Student: The target is a DUF234 domain-containing protein from unclassified Methanosarcinales: MSNRFDRIGKWWHRDKEIDLVALNEKSREILFIECKWKDMSPGAAKRELGKLEEKSEHVLYDSNKKDFGLIAKSIDKKEDLRQAGYLVMDLSDFRSKIG

The starting nanobody, numbered sequentially, is: QVQLQESGGGLVQAGGSLRLSCAASGSDFAVLLMGWYRQAPGKQRELVAHSATGGDTDYADSVKGRFTISRDNAKNTVYLQMNSLKPEDTAVYYCNALAFTRVVGPGFYWGQGTQVTVSS

In silico complex, binder last:
């Protein structure tokens, strides 16, 4: 299996947009990601993830599993959000690749 | 995989301007963030500017008001307009991107760099 996802892309409908939707059609799993490039408190990150969850309800797909993620410049207390089931990343997750 | 190609570097006198370009290419990817870092000889690579797909921007304090980042999302291309250049802006400028690929998900990618030299 060389690909984790079958389809990826931005989603939009009227006034709503989601930065990334990734779909595994075999498992019918769908991943929603927003990118907000700013420093985020735990509360701000939770609010952005909540907005993403609300927008995802407009995506018409019969899924077995929905996952939600946030990528930001920094996310305070990321591990708490990961334990709550969110896929969160910030710049520090990539810093080891700078060399 | 995603490849980044910079262009637009060169030699310019202090007070002058340059515009850098960086295009992302590859198969089955979406760019979430593009931007520029720079590295002067003997120094660590530092952020210059980022532009996120949703419109958020971030600038180093040393370039605010002089440099402007912009994007053409249809071309997966980012630009850096550099005005009022100073000798201390002399560095190799690296394009970078946060991109999501079908195979590996999110990844942080780098170009090969383009030299900017500002003479006094």
């Amino acid at each position: 299996m060389s690909n984790r996802f079958d389809r990826i892309g931005k989603w939009w409908h009227r006034d709503k947009e989601i930065d990334l939707v990734a779909l595994n059609e075999k498992s019918r799993e769908i991943l929603f990601i927003e990118c907000k490039w700013k420093d985020m408190s735990p509360g701000a990150a939770k609010r952005e993830l909540g907005k993403l969850e609300e927008k995802s309800e407009h995506v018409l797909y019969d899924s077995n599993k929905k996952d939600f993620g946030l990528i930001a410049k920094s996310i305070d207390k990321k591990e708490d959000l990961r334990q709550a089931g969110y896929l969160v990343m910030d710049l520090s997750d990539f810093r080891s690749k700078i060399g | 995989q995603v490849q980044l190609q910079e262009s637009g570097g060169g030699l310019v006198q202090a007070g002058g301007s340059l515009r850098l370009s960086c295009a992302a290419s590859g198969s089955d990817f979406a760019v979430l963030l593009m931007g520029w870092y720079r590295q002067a000889p003997g120094k660590q690579r530092e952020l210059v500017a980022h532009s996120a797909t949703g419109g958020d921007t971030d600038y180093a304090d040393s370039v605010k008001g002089r440099f402007t980042i912009s994007r053409d999302n249809a071309k997966n291309t980012v630009y850096l307009q550099m005005n009022s250049l100073k000798p201390e802006d002399t560095a190799v400028y690296y394009c970078n991107a946060l991109a999501f690929t079908r195979v590996v998900g999110p990844g942080f990618y780098w170009g090969q760099g383009t030299q900017v030299t500002v003479s006094s």

All structures and binding effects here are computed, not measured.

What do the binder mutations L32P, D58N and F100D do in the first round?

Tutor: Leu32 touches target Cys35, Asp58 forms a salt bridge with target Lys73, and Phe100 fills a target pocket lined by Phe5, Ile8, Leu20, Ala22, Leu31 and Ile33. The result is a large predicted loss. No reliable binding pose emerges. Putting a charge in that greasy pocket is a likely cause, though the other mutations may contribute.

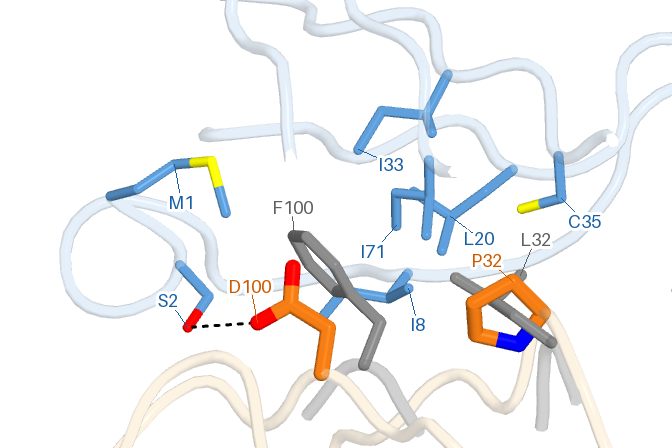
F100D and L32P near target Ile8, Leu20 and Cys35, with old side chains gray, new ones orange and target residues blue. Dashes in these pictures mark polar contacts in a single prediction; a bond that most other predictions lack is treated as absent in the text.

Student: What about L32R, D56E and F108I?

Tutor: Leu32 in CDR1 meets target Cys35, Asp56 in CDR2 hydrogen-bonds to the backbone of target Trp37, and Phe108 in CDR3 rests on target Leu91 and Phe94. Together they give a predicted loss. Arg32 bonds to the target's Asp19 backbone, but Glu56 lacks the old hydrogen bond and Ile108 misses target Leu91. The pose shifts too, which obscures the cause.

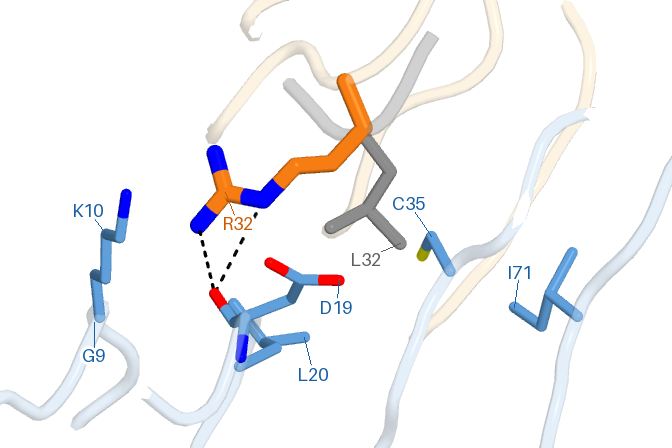
L32R beside target Asp19 and Cys35.

Student: And L98Q, R102S and G107Y, all in CDR3?

Tutor: Leu98 lies against target Ile71 and Phe94, Arg102 hydrogen-bonds to the target's Phe5 backbone, and Gly107 grazes target Phe94. The predicted loss is large, with no trustworthy pose. Making position 98 polar or shortening 102 could remove needed packing.

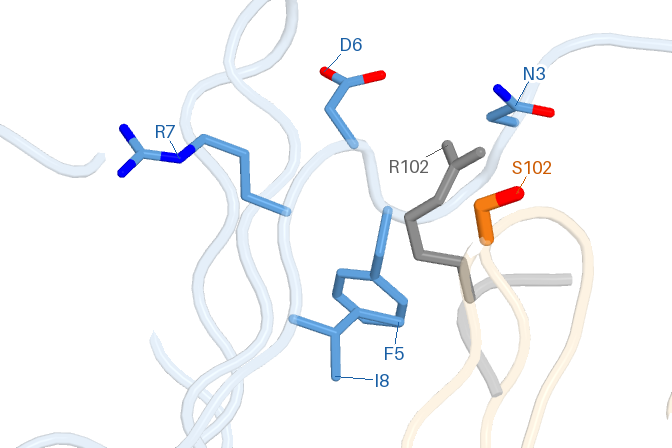
R102S near target Asn3, Phe5 and Asp6.

Student: What does G107D do alone?

Tutor: Replacing that glycine at the edge of target Phe94 brings a predicted gain, so this design replaces the start as the incumbent. Asp107 still only brushes Phe94, while binder Pro106 picks up target Ile71. A less flexible loop might help, but the contacts don't settle why.

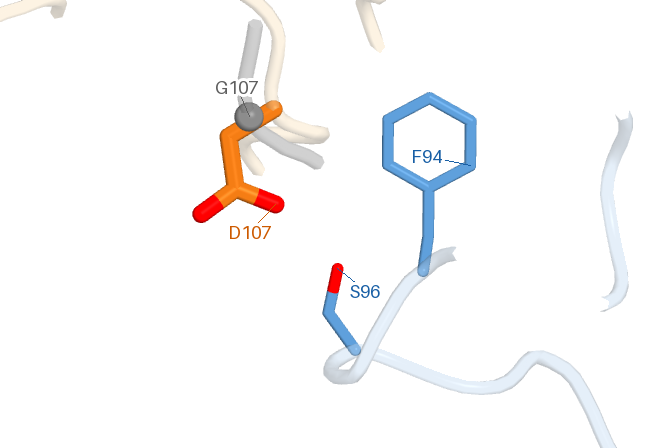
G107D beside target Phe94 and Ser96.

Student: How do D28G, L32V and R102V fare on that background?

Tutor: Asp28 skims target Ile8, Leu32 touches target Asp19 and Cys35, and Arg102 holds the target's Phe5 backbone. A large predicted loss follows. Val102 touches target Asp6 and Ile8 without the hydrogen bonds, Val32 keeps only target Cys35, and binder Phe100 loses part of its pocket. The shorter side chains may seat the loops less well.

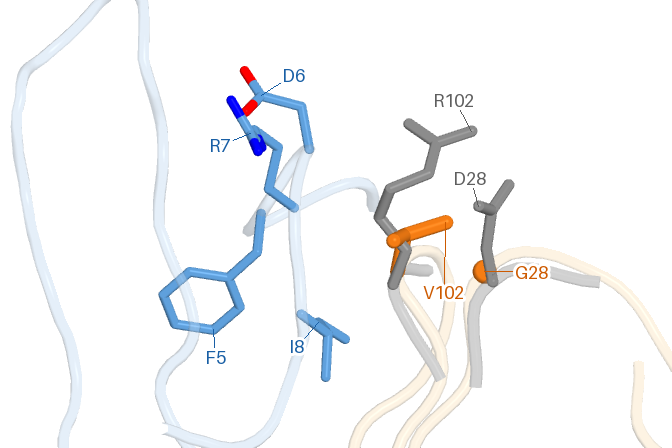
R102V and D28G near target Phe5, Asp6 and Ile8.

Student: What happens with F108D?

Tutor: Phe108 covers Leu91 and Phe94 on a target helix, and this single mutation causes a large predicted loss. Asp108 makes a salt bridge and hydrogen bonds with target Arg95, but these apparently cannot repay the cost of swapping a hydrophobic side chain for a small charged one.

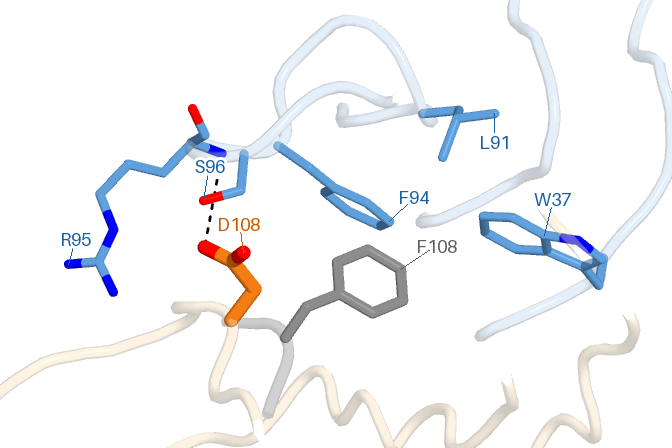
F108D with target Leu91, Phe94 and Arg95.

Student: And F100Y, R102L and V103G?

Tutor: Phe100 occupies the pocket, Arg102 lies along target Phe5 and Asp6, and Val103 hardly reaches the target's N-terminus. This round yields a predicted gain, and all three mutations join the incumbent. Tyr100 keeps much of the pocket packing and hydrogen-bonds to the target's Ser2 backbone. Leu102 trades hydrogen bonds for packing along target Phe5 through Ile8. Either change could help, as could the flexibility of Gly103.

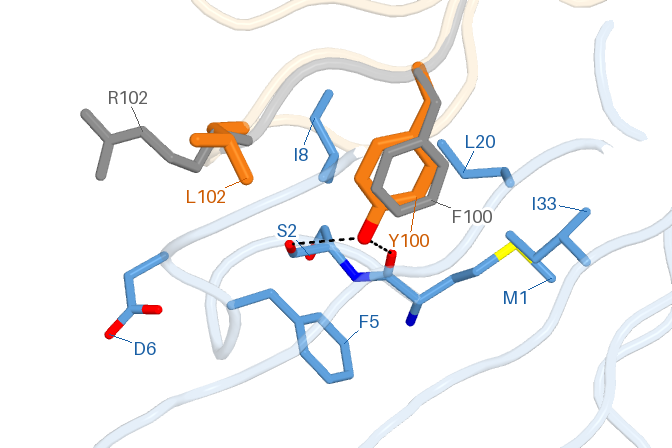
F100Y and R102L among target Ser2, Phe5, Ile8 and Leu20.

Student: What comes of D58F, Y100V and G103A?

Tutor: Asp58 pairs with target Lys73, Tyr100 fills the pocket, and Gly103 grazes target Asn3. The outcome is a predicted loss. Phe58 finds no lasting partner, and Val100 reaches only target Met1 and Leu20. Both the missing salt bridge and the underfilled pocket are plausible causes.

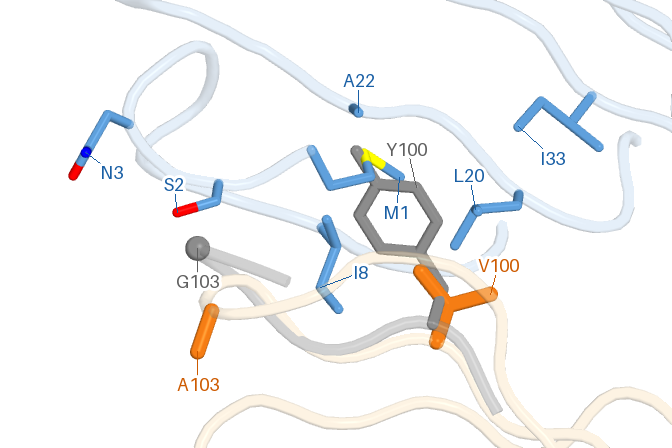
Y100V and G103A near target Met1, Ser2 and Leu20.

Student: How about A52T, Y100F and P106I?

Tutor: Ala52 skims target Trp37, Tyr100 bonds to target Ser2, and Pro106 touches target Met1, Ile71, Met89 and Phe94. They bring a predicted loss. Phe100 still packs in the pocket but lacks the hydrogen bond, and Ile106 gives up target Met1. The tyrosine hydroxyl may matter, though this round doesn't isolate it.

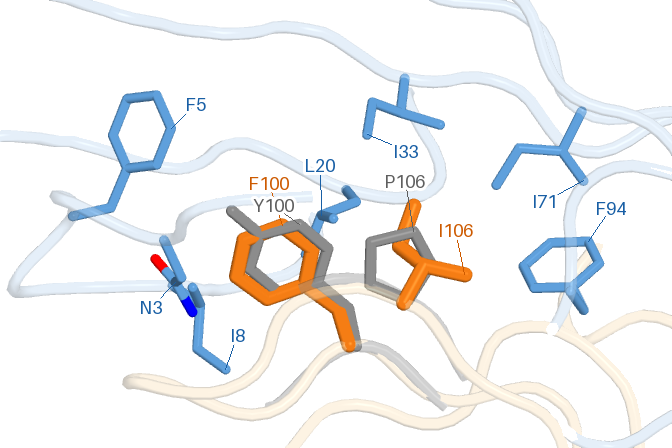
Y100F and P106I with target Ile8, Leu20, Ile71 and Phe94.

Student: What do A30W, H50Q and Y100W give?

Tutor: Ala30 scarcely meets target Ile8 and Leu20, His50 both packs and hydrogen-bonds with target Trp37, and Tyr100 sits in the pocket. Here too there is a predicted loss. Trp30 reaches target Gly9 and Leu20, but Gln50 keeps only the hydrogen bond, and Trp100 lacks the tyrosine's bond to target Ser2. Binder Asp56 and Leu98 also lose contacts, suggesting that the added bulk disturbs the fit.

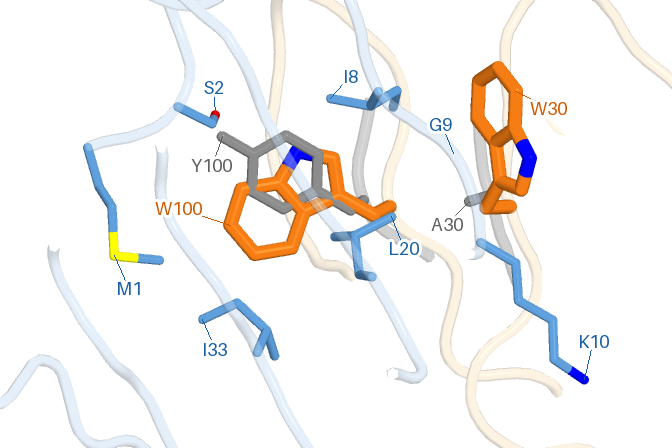
Y100W and A30W near target Ile8, Gly9 and Leu20.

Student: And H50N, Y100T and P106T?

Tutor: His50 holds target Trp37, Tyr100 the pocket, and Pro106 the target patch around Ile71 and Met89. Changing them produces a predicted loss. Asn50 and Thr106 make only glancing contact, and Thr100 retains just target Leu20. Small polar side chains probably cover these hydrophobic surfaces poorly.

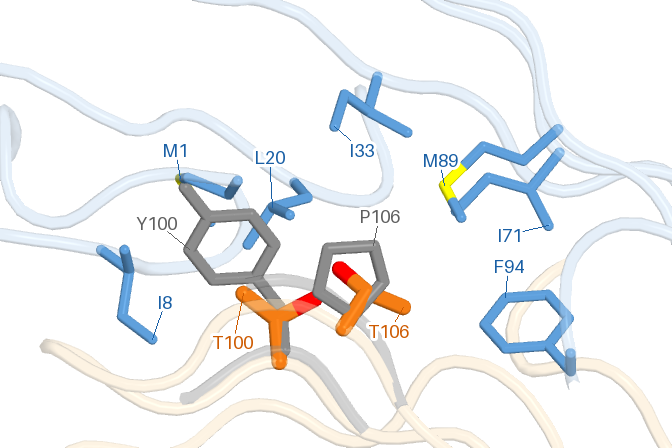
Y100T and P106T with target Leu20, Ile71 and Met89.

Student: What about L32N, Y100V and F108H?

Tutor: Leu32 touches target Asp19 and Cys35, Tyr100 fills the pocket, and Phe108 now spans target Trp37, Leu91, Phe94 and Ile98. A large loss is predicted, and the binder cannot be placed with confidence. Weakening several hydrophobic contacts at once is the likely reason.

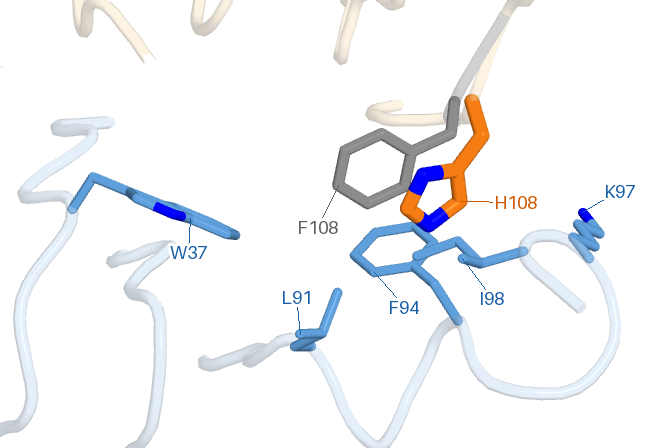
F108H laid onto the incumbent's pose, near target Trp37, Leu91 and Phe94.

Student: What does Y100R do by itself?

Tutor: Tyr100 contacts target Ser2, Ile8, Leu20, Ala22 and Ile33. Replacing it leads to a large predicted loss. Arg100 packs against only target Phe5 and Leu20. Arginine is long, but its charge is costly to bury, which suggests that the pocket prefers a neutral ring.

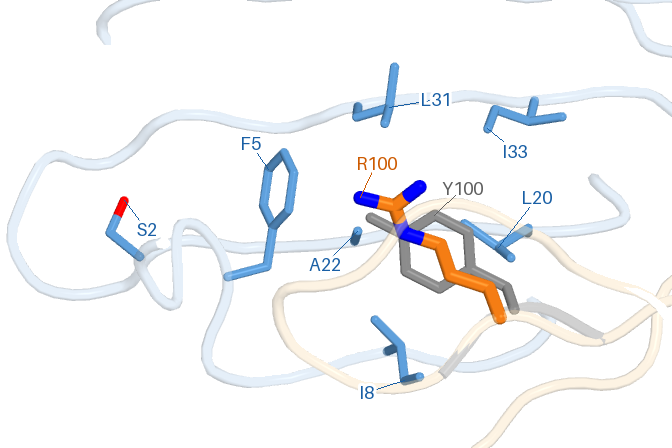
Y100R among target Phe5, Ile8, Leu20 and Ile33.

Student: How do F29Y, D58H and L102Q turn out?

Tutor: Phe29 brushes target Ile8, Asp58 pairs with target Lys73, and Leu102 covers target Phe5 through Ile8. The predicted loss is large. Neither Tyr29 nor His58 keeps a stable contact, and Gln102 hardly engages. Losing the salt bridge and the leucine's packing together could explain it.

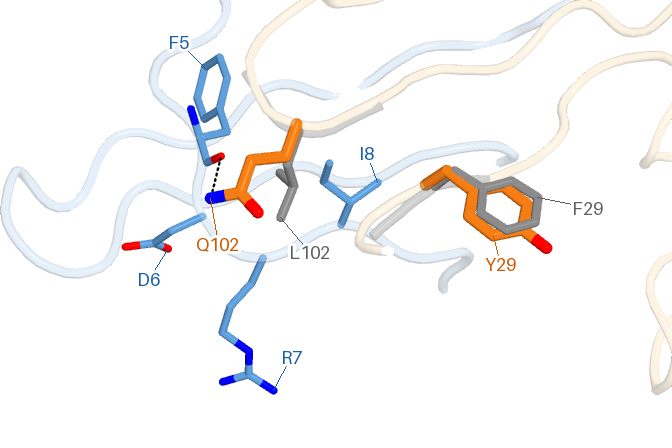
L102Q and F29Y beside target Phe5, Asp6 and Ile8.

Student: And L32N, L98Q and L102S?

Tutor: These leucines touch the target at Asp19 and Cys35, at Ile71 and Phe94, and from Phe5 to Ile8, respectively. Swapping them gives a large predicted loss. No dependable pose remains, probably because polar replacements strip away too much nonpolar packing.

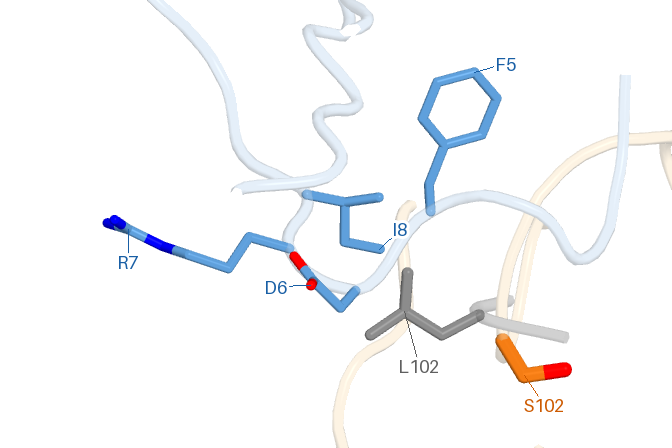
L102S laid onto the incumbent's pose, near target Phe5 through Ile8.

Student: What happens with A30V, P106L and F108L?

Tutor: Ala30 grazes target Ile8 and Leu20, Pro106 sits on the target's Ile71 and Met89 patch, and Phe108 bridges target Trp37 and the helix around Phe94. The result is a predicted gain, and all three enter the incumbent. Val30 packs against target Ile8, Gly9, Lys10 and Leu20, Leu106 keeps target Ile71 and Met89, and Leu108 moves to target Lys97. Binder Thr53 also gains a hydrogen bond to target Lys10. Broader contact by CDR1 and CDR2 may outweigh the packing given up, but no single mutation can be credited.

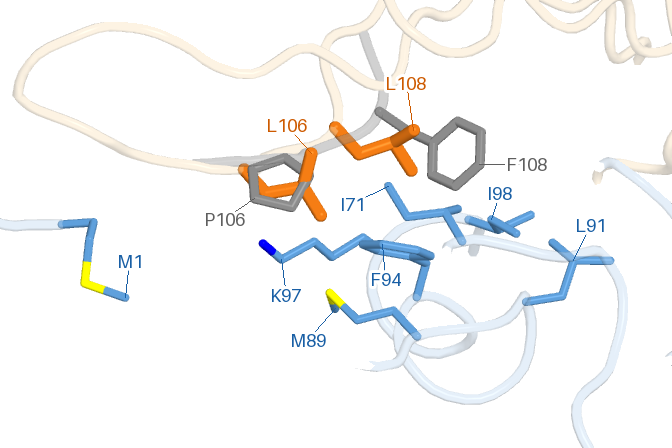
F108L and P106L with target Ile71, Met89, Phe94 and Lys97.

Student: What about V31W, H50L and V104M?

Tutor: Val31 skims target Lys10, His50 holds target Trp37, and Val104 has no regular partner. The prediction is essentially unchanged, so the incumbent stays. Trp31 and Met104 make no lasting contact. Leu50 still packs against target Trp37, and binder Asp58 now hydrogen-bonds to that tryptophan, perhaps compensating for the histidine.

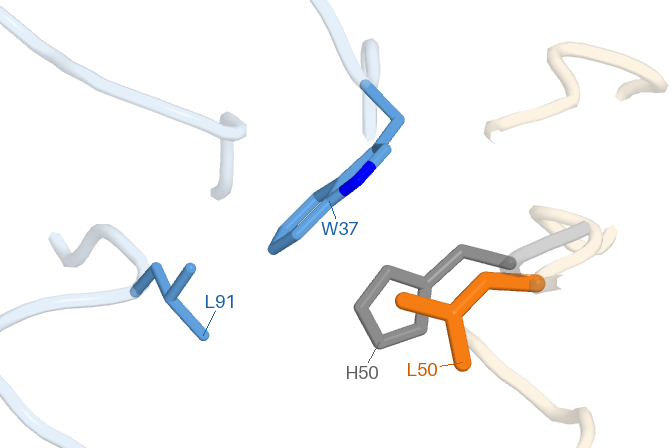
H50L beside target Trp37 and Leu91.

Student: Which design is best overall?

Tutor: The incumbent with A30V, F100Y, R102L, V103G, P106L, G107D and F108L shows a large predicted gain over the start and a confidently modelled interface: QVQLQESGGGLVQAGGSLRLSCAASGSDFVVLLMGWYRQAPGKQRELVAHSATGGDTDYADSVKGRFTISRDNAKNTVYLQMNSLKPEDTAVYYCNALAYTLGVGLDLYWGQGTQVTVSS

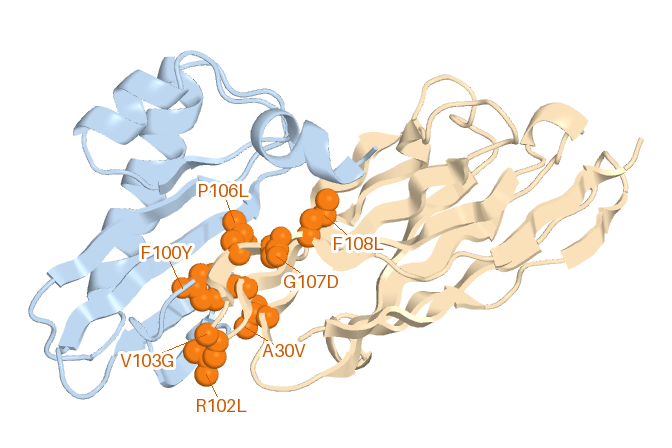
The final complex, with the target pale blue, the binder pale orange and side chains that differ from the start as orange spheres.

Student: So what does this target want from a binder?

Tutor: The predictions favor a largely hydrophobic CDR3 anchored by an aromatic at 100, in the target pocket around Ile8 and Leu20. Tyrosine appears in the best designs, although its bond to target Ser2 is not among the final contacts. Leucines at 98 and 106 cover target Ile71, Met89 and Phe94, and another at 102 follows target Phe5 through Ile8. Position 108 suits leucine or phenylalanine. Asp107, the only gain traced to a single mutation, ends up in a salt bridge with target Lys97.

Around that core, the favored binder has Val30 against target Ile8 and Leu20, and keeps Leu32 by target Asp19. Its Leu33, His50 and Asp56 surround target Trp37, its Asp58 pairs with target Lys73, and its framework residues Tyr37 and Trp110 touch target Ile98.

The clearest things to avoid are arginine at 100 and aspartate at 108, each a large predicted loss alone. Small side chains at 100, polar replacements for the leucines at 32, 98 and 102, and removal of Asp58 are also disfavored, though that evidence comes only from combined mutations.